Researcher: The target is a MoaD/ThiS family protein from the Terrabacteria group, and the binder is a nanobody.

Target sequence: MPTVYLPAPLRRLTGGASRVEVPPGTVADVLRALDERFPGMRAQLCDEDGSVRAFINVFVNGSEIRTLQGPQTPVGESDEVSIIPAMAGGSTRRSLCP

Starting nanobody: QVQLQQSGGGLVQAGGSLRLSCAASGRTDSILTTGWFRQAPGKEREFVGGIYLIWNYITYADSVRGRFTISRDDAKATVYLQMNSLKPEDTAVYYCATAIAIRGSGGSDARYIWGQGTQVTVSS

Co-folded model of the target and the binder:
């Protein structure tokens, strides 16, 4: 199962867990599985139309999905998904903490 | 369209306090985050702290944690940086910046707007 790493603001929805395993699929499938398991997660990660909020970067194995296939980016059995909020700058290469 | 107007700043003695303001005008309902950054002469711009408005979650760089406080006034569309126990190394030009949802992107894309900067000088 792919592993999803969650930022601190979202861990109250998972009971404090910083990582969660979900079934493989697309990024869209992964986010849906997270919300089914932890109600309220989609509202935190996505806008009303289902798009990932602009201040949130989603990485699959270190590559941000907007440089890949977006929500349709495949996530395999051994892949790692990281959800990292960005404070400023359009580039995901900027760190929130130097 | 959103514009940012910064105010506050100036010269203060070490140990003193200042409050910076970042007032937004225009379509302020599209603002997602507001961050504070600073740049000292000859150095790269560095993150100071910021607020994720949807989560009402505030984070700080380690160098300012416990001394600086971020707050908001939604009626004025303004974010503040209260700087206490100021040190000479806090001397820099301070910038606020916002992430603004791009219209029609459903919130999946953003544009970043920067304030004009304000000088903070902390004398020993």
């Amino acid at each position: 199962m792919p592993t999803v790493y969650l930022p601190a603001p979202l861990r109250r929805l998972t009971g404090g867990a910083s990582r969660v395993e979900v079934p493989p699929g697309t990024v869209a499938d992964v986010l849906r599985a997270l919300d089914e398991r932890f109600p309220g997660m989609r509202a935190q990660l996505c806008d009303e139309d289902g798009s990932v909020r602009a201040f949130i970067n989603v990485f699959v194995n270190g590559s941000e999905i907007r440089t890949l296939q977006g929500p349709q980016t495949p996530v395999g059995e051994s892949d790692e998904v990281s959800i990292i909020p960005a404070m400023a700058g359009g580039s995901t290469r900027r760190s929130l903490c130097p | 369209q959103v514009q940012l107007q910064q105010s506050g700043g100036g010269l203060v003695q070490a140990g003193g306090s200042l409050r910076l303001s970042c007032a937004a005008s225009g379509r302020t309902d599209s603002i997602l985050t507001t961050g504070w950054f600073r740049q000292a002469p000859g150095k790269e711009r560095e993150f100071v702290g910021g607020i994720y408005l949807i989560w009402n979650y505030i984070t700080y760089a380690d160098s300012v944690r416990g001394r600086f406080t971020i707050s908001r006034d939604d009626a004025k569309a303004t974010v503040y940086l209260q700087m206490n126990s100021l040190k000479p190394e806090d001397t820099a030009v301070y910038y606020c910046a916002t992430a603004i949802a791009i219209r029609g992107s459903g919130g999946s894309d953003a544009r970043y707007i920067w304030g004009q900067g304000t000088q903070v000088t902390v004398s020993s």

Where is the site?

Modeller: It spans the target's helical Pro9 and Leu10, the stretch from Arg53 to Ile56, and Pro85 to Ala88, with Gln44 and Asp47 also involved. Nanobody numbering is sequential along the chain. Every structure and binding effect here comes from prediction, not laboratory measurement.

Researcher: Is the nanobody a worse binder after Ala99→Leu, in CDR3?

Modeller: No, it is predicted to bind better. Alanine makes no steady contact, whereas leucine reaches target Phe55, plausibly a good hydrophobic match. The pose shifts: binder Thr33 leaves that ring, and binder Tyr52 gains a hydrogen bond to the backbone of target Ala86. This becomes the working design.

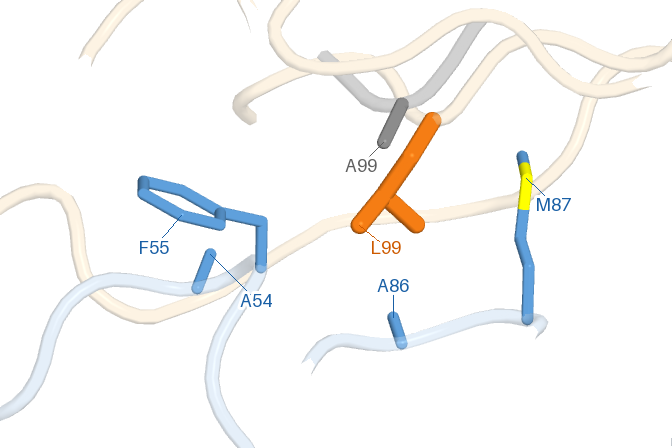
Ala99→Leu near target Phe55 and Met87, with the old side chain gray, the new one orange and target residues blue. Only one of the repeated predictions is pictured each time, with dashes for its possible hydrogen bonds; the discussion ignores those that don't recur across predictions.

Researcher: Is Leu32→Ile + Trp55→Arg likely to hurt the interaction?

Modeller: Yes, it likely hurts badly, and no reliable pose emerges. In CDR1, Leu32 rests against target Phe55. In CDR2, Trp55 contacts target Pro7, Pro9, Leu10, Phe55, Ile56 and Pro85, and hydrogen-bonds to the Gln44 backbone. A charged arginine probably suits that nonpolar pocket poorly, though either mutation could contribute.

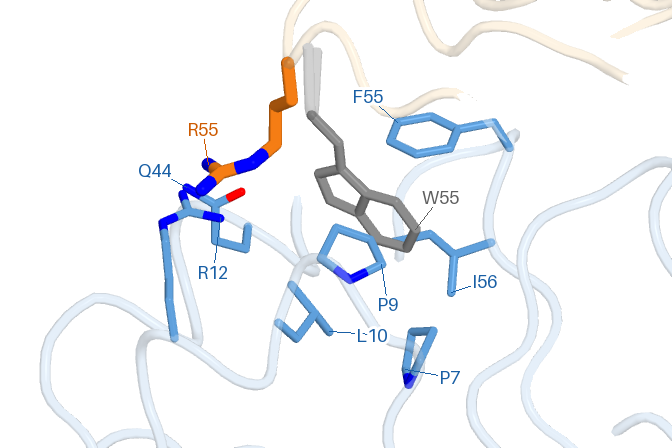
Trp55→Arg overlaid on the working pose, near target Pro9, Leu10 and Phe55.

Researcher: Evaluate Trp55→Ile + Tyr57→Gly + Ser108→His: better, worse or equivalent?

Modeller: A far worse binder in the prediction, with no dependable placement. Isoleucine cannot make Trp55's side-chain hydrogen bond, and glycine removes the CDR2 ring lying on target Ala8 and Pro9. Ser108, in CDR3, only grazes the target. Losing both aromatics is the likely cause.

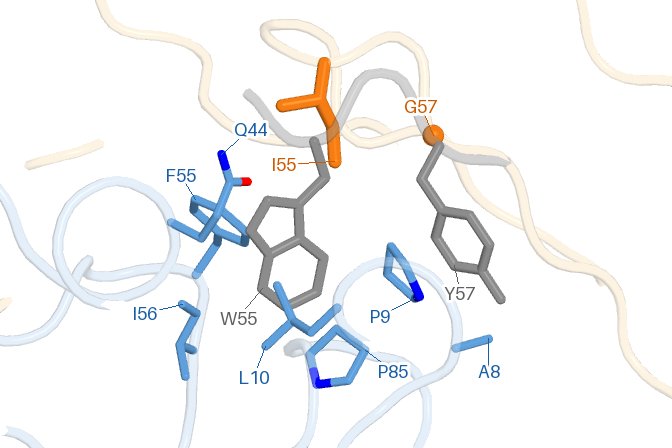
Trp55→Ile + Tyr57→Gly overlaid on the working pose, near target Ala8, Pro9 and Phe55.

Researcher: Does Tyr112→Leu, in CDR3, make it bind worse?

Modeller: No, predicted binding is about the same. Tyrosine lies against target Met87, while leucine merely brushes it, so this ring seems dispensable. The working design stands.

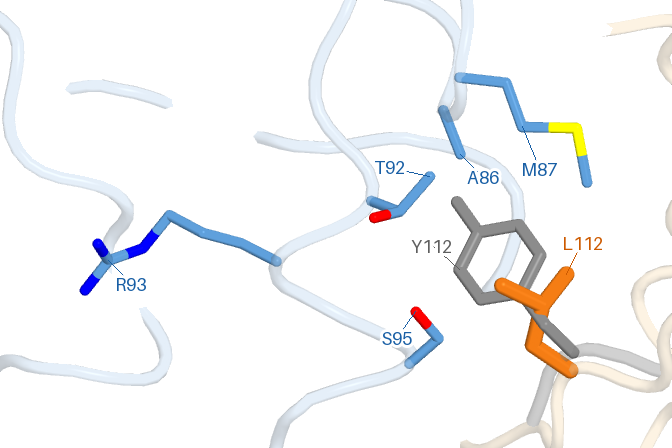
Tyr112→Leu near target Met87, Thr92 and Ser95.

Researcher: Would Tyr57→Met harm the interaction?

Modeller: Yes, the predicted harm is large, and the pose becomes uncertain. Tyrosine covers target Ala8 and Pro9. Aromatic faces stack well on proline, which a flexible methionine may be unable to imitate.

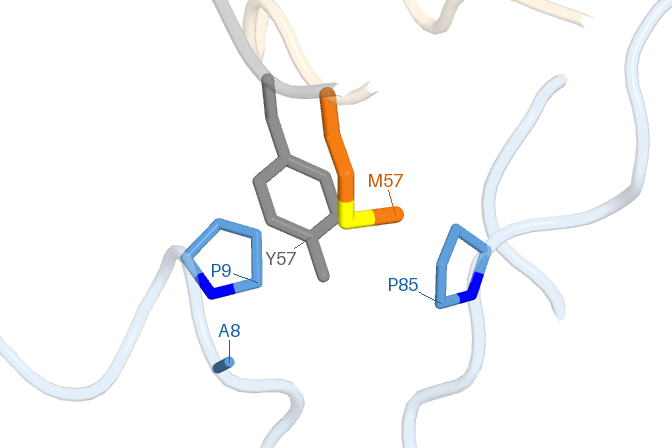
Tyr57→Met near target Ala8, Pro9 and Pro85.

Researcher: How does Tyr52→Val + Trp55→Phe compare?

Modeller: It is modelled as a far worse binder, without a trustworthy pose. Tyr52, in CDR2, contacts target Phe55 and Pro85 and bonds to the Ala86 backbone. Both replacements are smaller and lack hydrogen-bonding side chains, so either could be responsible.

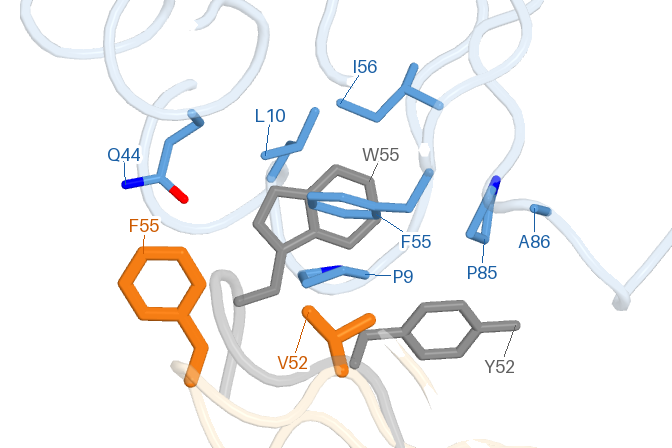
Tyr52→Val + Trp55→Phe overlaid on the working pose, near target Phe55, Pro85 and Ala86.

Researcher: Is binding weaker after Gly106→Ile?

Modeller: Yes, it is predicted to be much weaker, with no settled pose. This CDR3 glycine only skims target Asp49 and Ser51, so lost contacts explain little. The loop may need glycine's flexibility or small size.

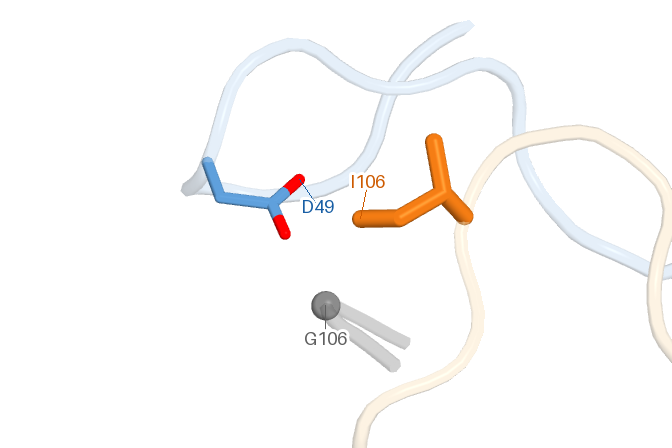
Gly106→Ile overlaid on the working pose, near target Asp49.

Researcher: Is Leu32→Arg + Thr33→Val + Ala110→Pro likely to hurt?

Modeller: No, the interaction probably stays the same. Arg32 keeps the contact with target Phe55 but sits near the like charge of target Arg53. Val33 adds target Phe55 to its Met87 contact, and Pro110, in CDR3, presses on target Ala54 and Arg66. Extra packing may offset the repulsion. None is carried forward.

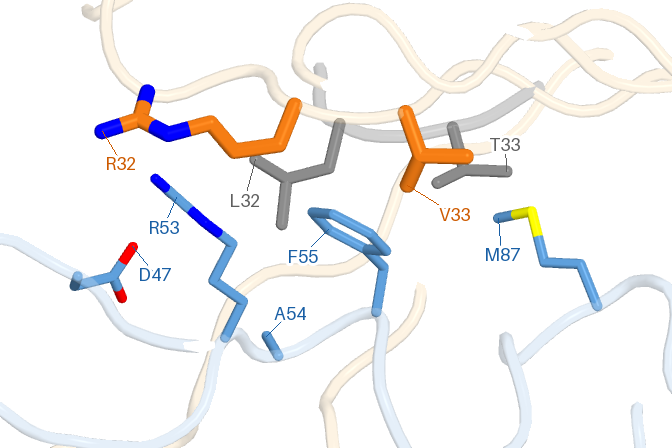
Leu32→Arg + Thr33→Val near target Arg53, Phe55 and Met87.

Researcher: What is the verdict on Thr33→Tyr + Trp55→Tyr + Ala97→Ile?

Modeller: Far worse predicted binding, and no reliable complex. Thr33 contacts target Met87 and Ala97 just reaches it, so larger residues might crowd it. Tyrosine may also underfill Trp55's pocket. These effects cannot be separated.

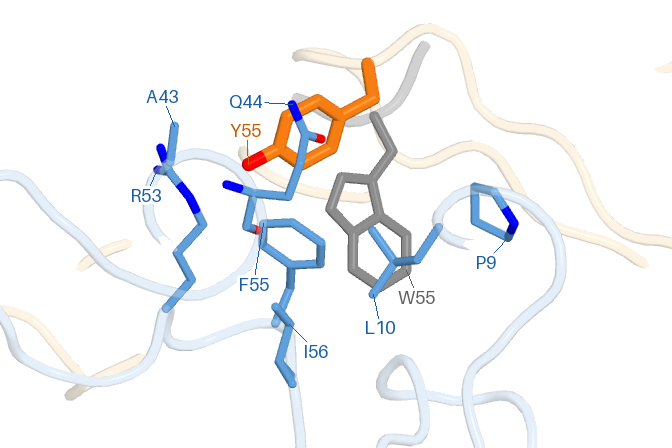
Trp55→Tyr overlaid on the working pose, near target Pro9, Gln44 and Phe55.

Researcher: Is it a worse binder with Tyr57→Leu + Thr98→Leu?

Modeller: Yes, it is expected to bind worse. Leu57 keeps target Pro9 but loses Ala8, while CDR3 position 98 only grazes target Met87 either way. Binder Gly107 gains backbone hydrogen bonds to target Asp47 and Ala54, apparently too little compensation.

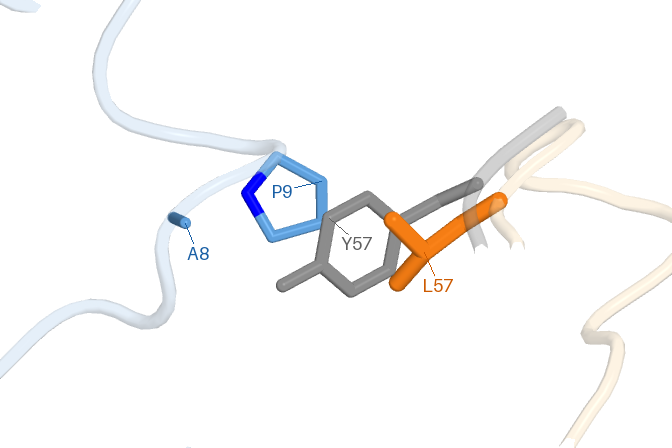
Tyr57→Leu near target Ala8 and Pro9.

Researcher: Would Gly35→Arg + Tyr57→Phe damage the interaction?

Modeller: Yes, it likely does severe damage, leaving the pose unresolved. Gly35, in CDR1, lies just beside target Met87, where a long, charged side chain may not fit. Phe57 keeps a ring but loses the hydroxyl, and its own effect is unknown.

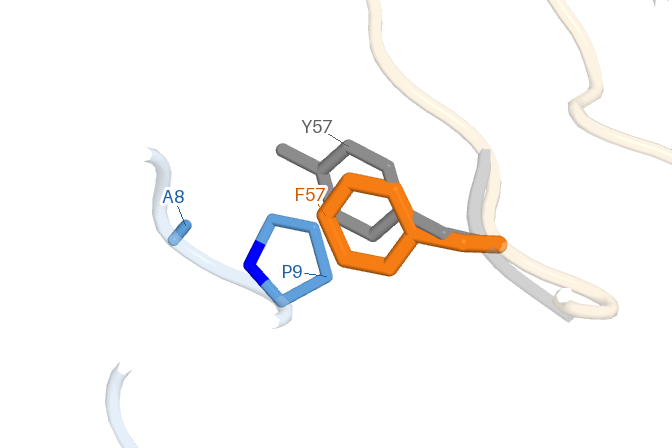
Tyr57→Phe overlaid on the working pose, near target Ala8 and Pro9.

Researcher: Evaluate Tyr57→Leu alone.

Modeller: A far worse binder by prediction, with no convincing pose. As with methionine, a nonaromatic side chain seems a poor substitute over target Ala8 and Pro9. The contacts do not explain why the loss is milder alongside Thr98→Leu.

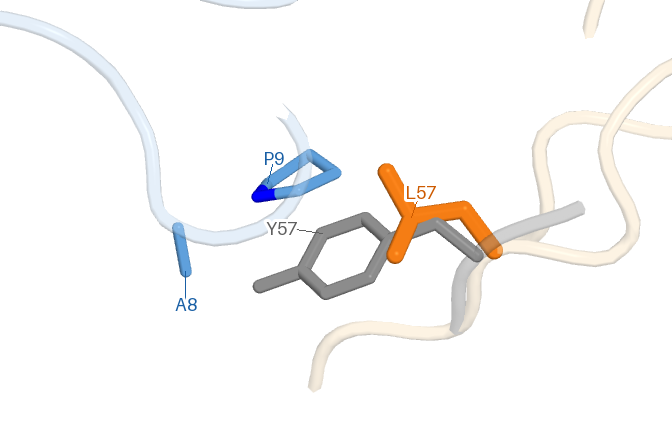
Tyr57→Leu overlaid on the working pose, near target Ala8 and Pro9.

Researcher: Does it bind worse after Ile54→Tyr + Ala110→Ile?

Modeller: Yes, predicted binding falls sharply and the placement is unreliable. Ile54, in CDR2, nestles against target Arg53 and Phe55, while Ala110 brushes target Ala54. Both replacements add bulk, so crowding at either is possible.

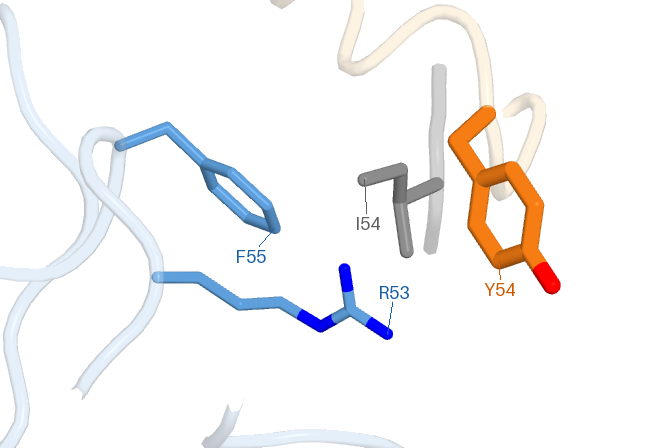
Ile54→Tyr overlaid on the working pose, near target Arg53 and Phe55.

Researcher: Is Ile58→Thr + Ala101→Arg + Tyr112→Leu likely to hurt?

Modeller: No, it is predicted to help. CDR3 position 101 goes from no steady contact to a salt bridge with target Asp47. The pose shifts, and Leu112 meets target Ala88 where tyrosine met Met87. CDR2 position 58 makes no lasting contact either way. Since Leu112 alone is neutral, the charge pair is a plausible contributor, but it is not isolated. All three join the working design.

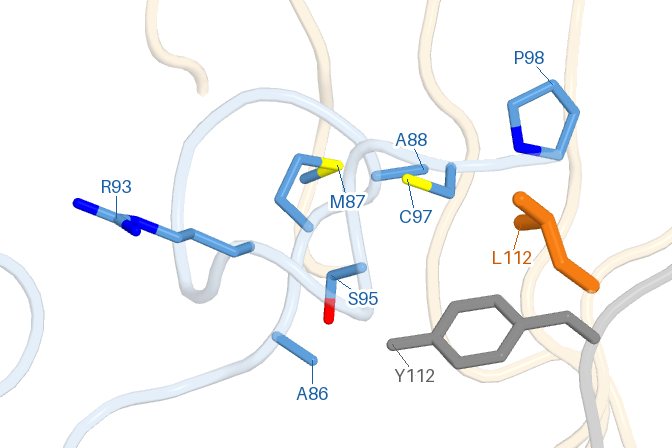
Tyr112→Leu near target Met87 and Ala88.

Researcher: How does Tyr52→Leu + Tyr57→His fare?

Modeller: It is computed to be far worse, with no credible pose. Tyr52 now spans target Pro9, Phe55, Pro85 and Met87, which leucine may not manage. Histidine offers target Ala8 and Pro9 a smaller, more polar ring. Either could account for the loss.

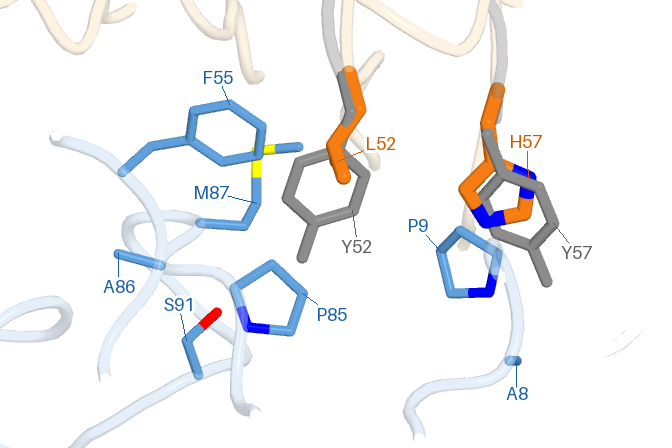
Tyr52→Leu + Tyr57→His overlaid on the working pose, near target Pro9, Phe55 and Pro85.

Researcher: Is it a worse binder after Tyr57→Trp + Ala110→Gly?

Modeller: No, it is predicted to bind better. Trp57 gives up target Ala8 but bridges Pro9 and Pro85, while position 110 still only skims the target. As the pose shifts, binder Phe37 and Phe47 regain contacts with target Met87 and Ala88, respectively. The broader ring across two prolines may explain the gain, though glycine could contribute. Both mutations are kept.

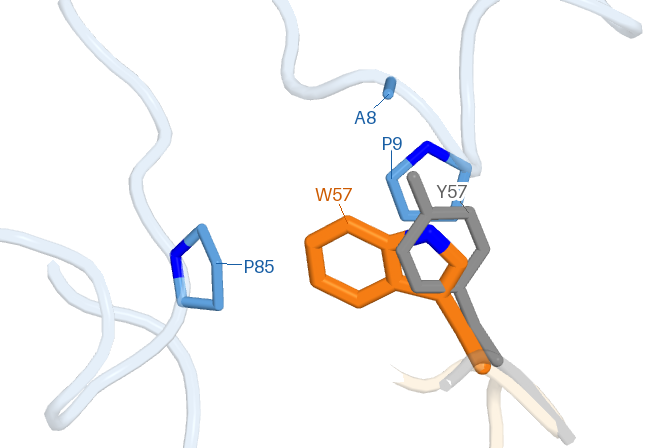
Tyr57→Trp near target Ala8, Pro9 and Pro85.

Researcher: Which design is best overall?

Modeller: That one, which carries Tyr57→Trp + Ile58→Thr + Ala99→Leu + Ala101→Arg + Ala110→Gly + Tyr112→Leu. It has a confidently modelled interface and is predicted to bind far better than the start.

Final nanobody: QVQLQQSGGGLVQAGGSLRLSCAASGRTDSILTTGWFRQAPGKEREFVGGIYLIWNWTTYADSVRGRFTISRDDAKATVYLQMNSLKPEDTAVYYCATLIRIRGSGGSDGRLIWGQGTQVTVSS

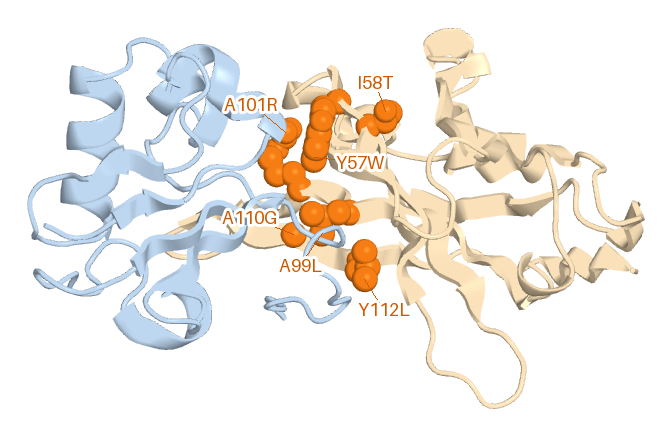
The whole final complex, target pale blue and binder pale orange, with side chains that differ from the start as orange spheres.

Researcher: What does this target want from a binder?

Modeller: The predictions favor large aromatics in CDR2. Binder Trp55 fills the pocket around target Pro9, Leu10 and Ile56, Trp57 covers target Pro9 and Pro85, and Tyr52 combines packing with hydrogen bonds to the target backbone. Every design replacing Trp55 or Tyr52 fares far worse, though always alongside other mutations.

They also favor aliphatic side chains around target Phe55, namely binder Leu32, Ile54 and especially Leu99, with framework Phe37 and Phe47 against target Met87. Arg101 may help near target Asp47, but its salt bridge is not evident in the final pose, where binder Ser108 hydrogen-bonds to that aspartate. Binder position 112 accepts tyrosine or leucine.

The clearest things to avoid are methionine or leucine at binder position 57 and isoleucine in place of Gly106. More tentatively, the predictions discourage shrinking Tyr52 or Trp55 and adding bulk at binder positions 35 or 54.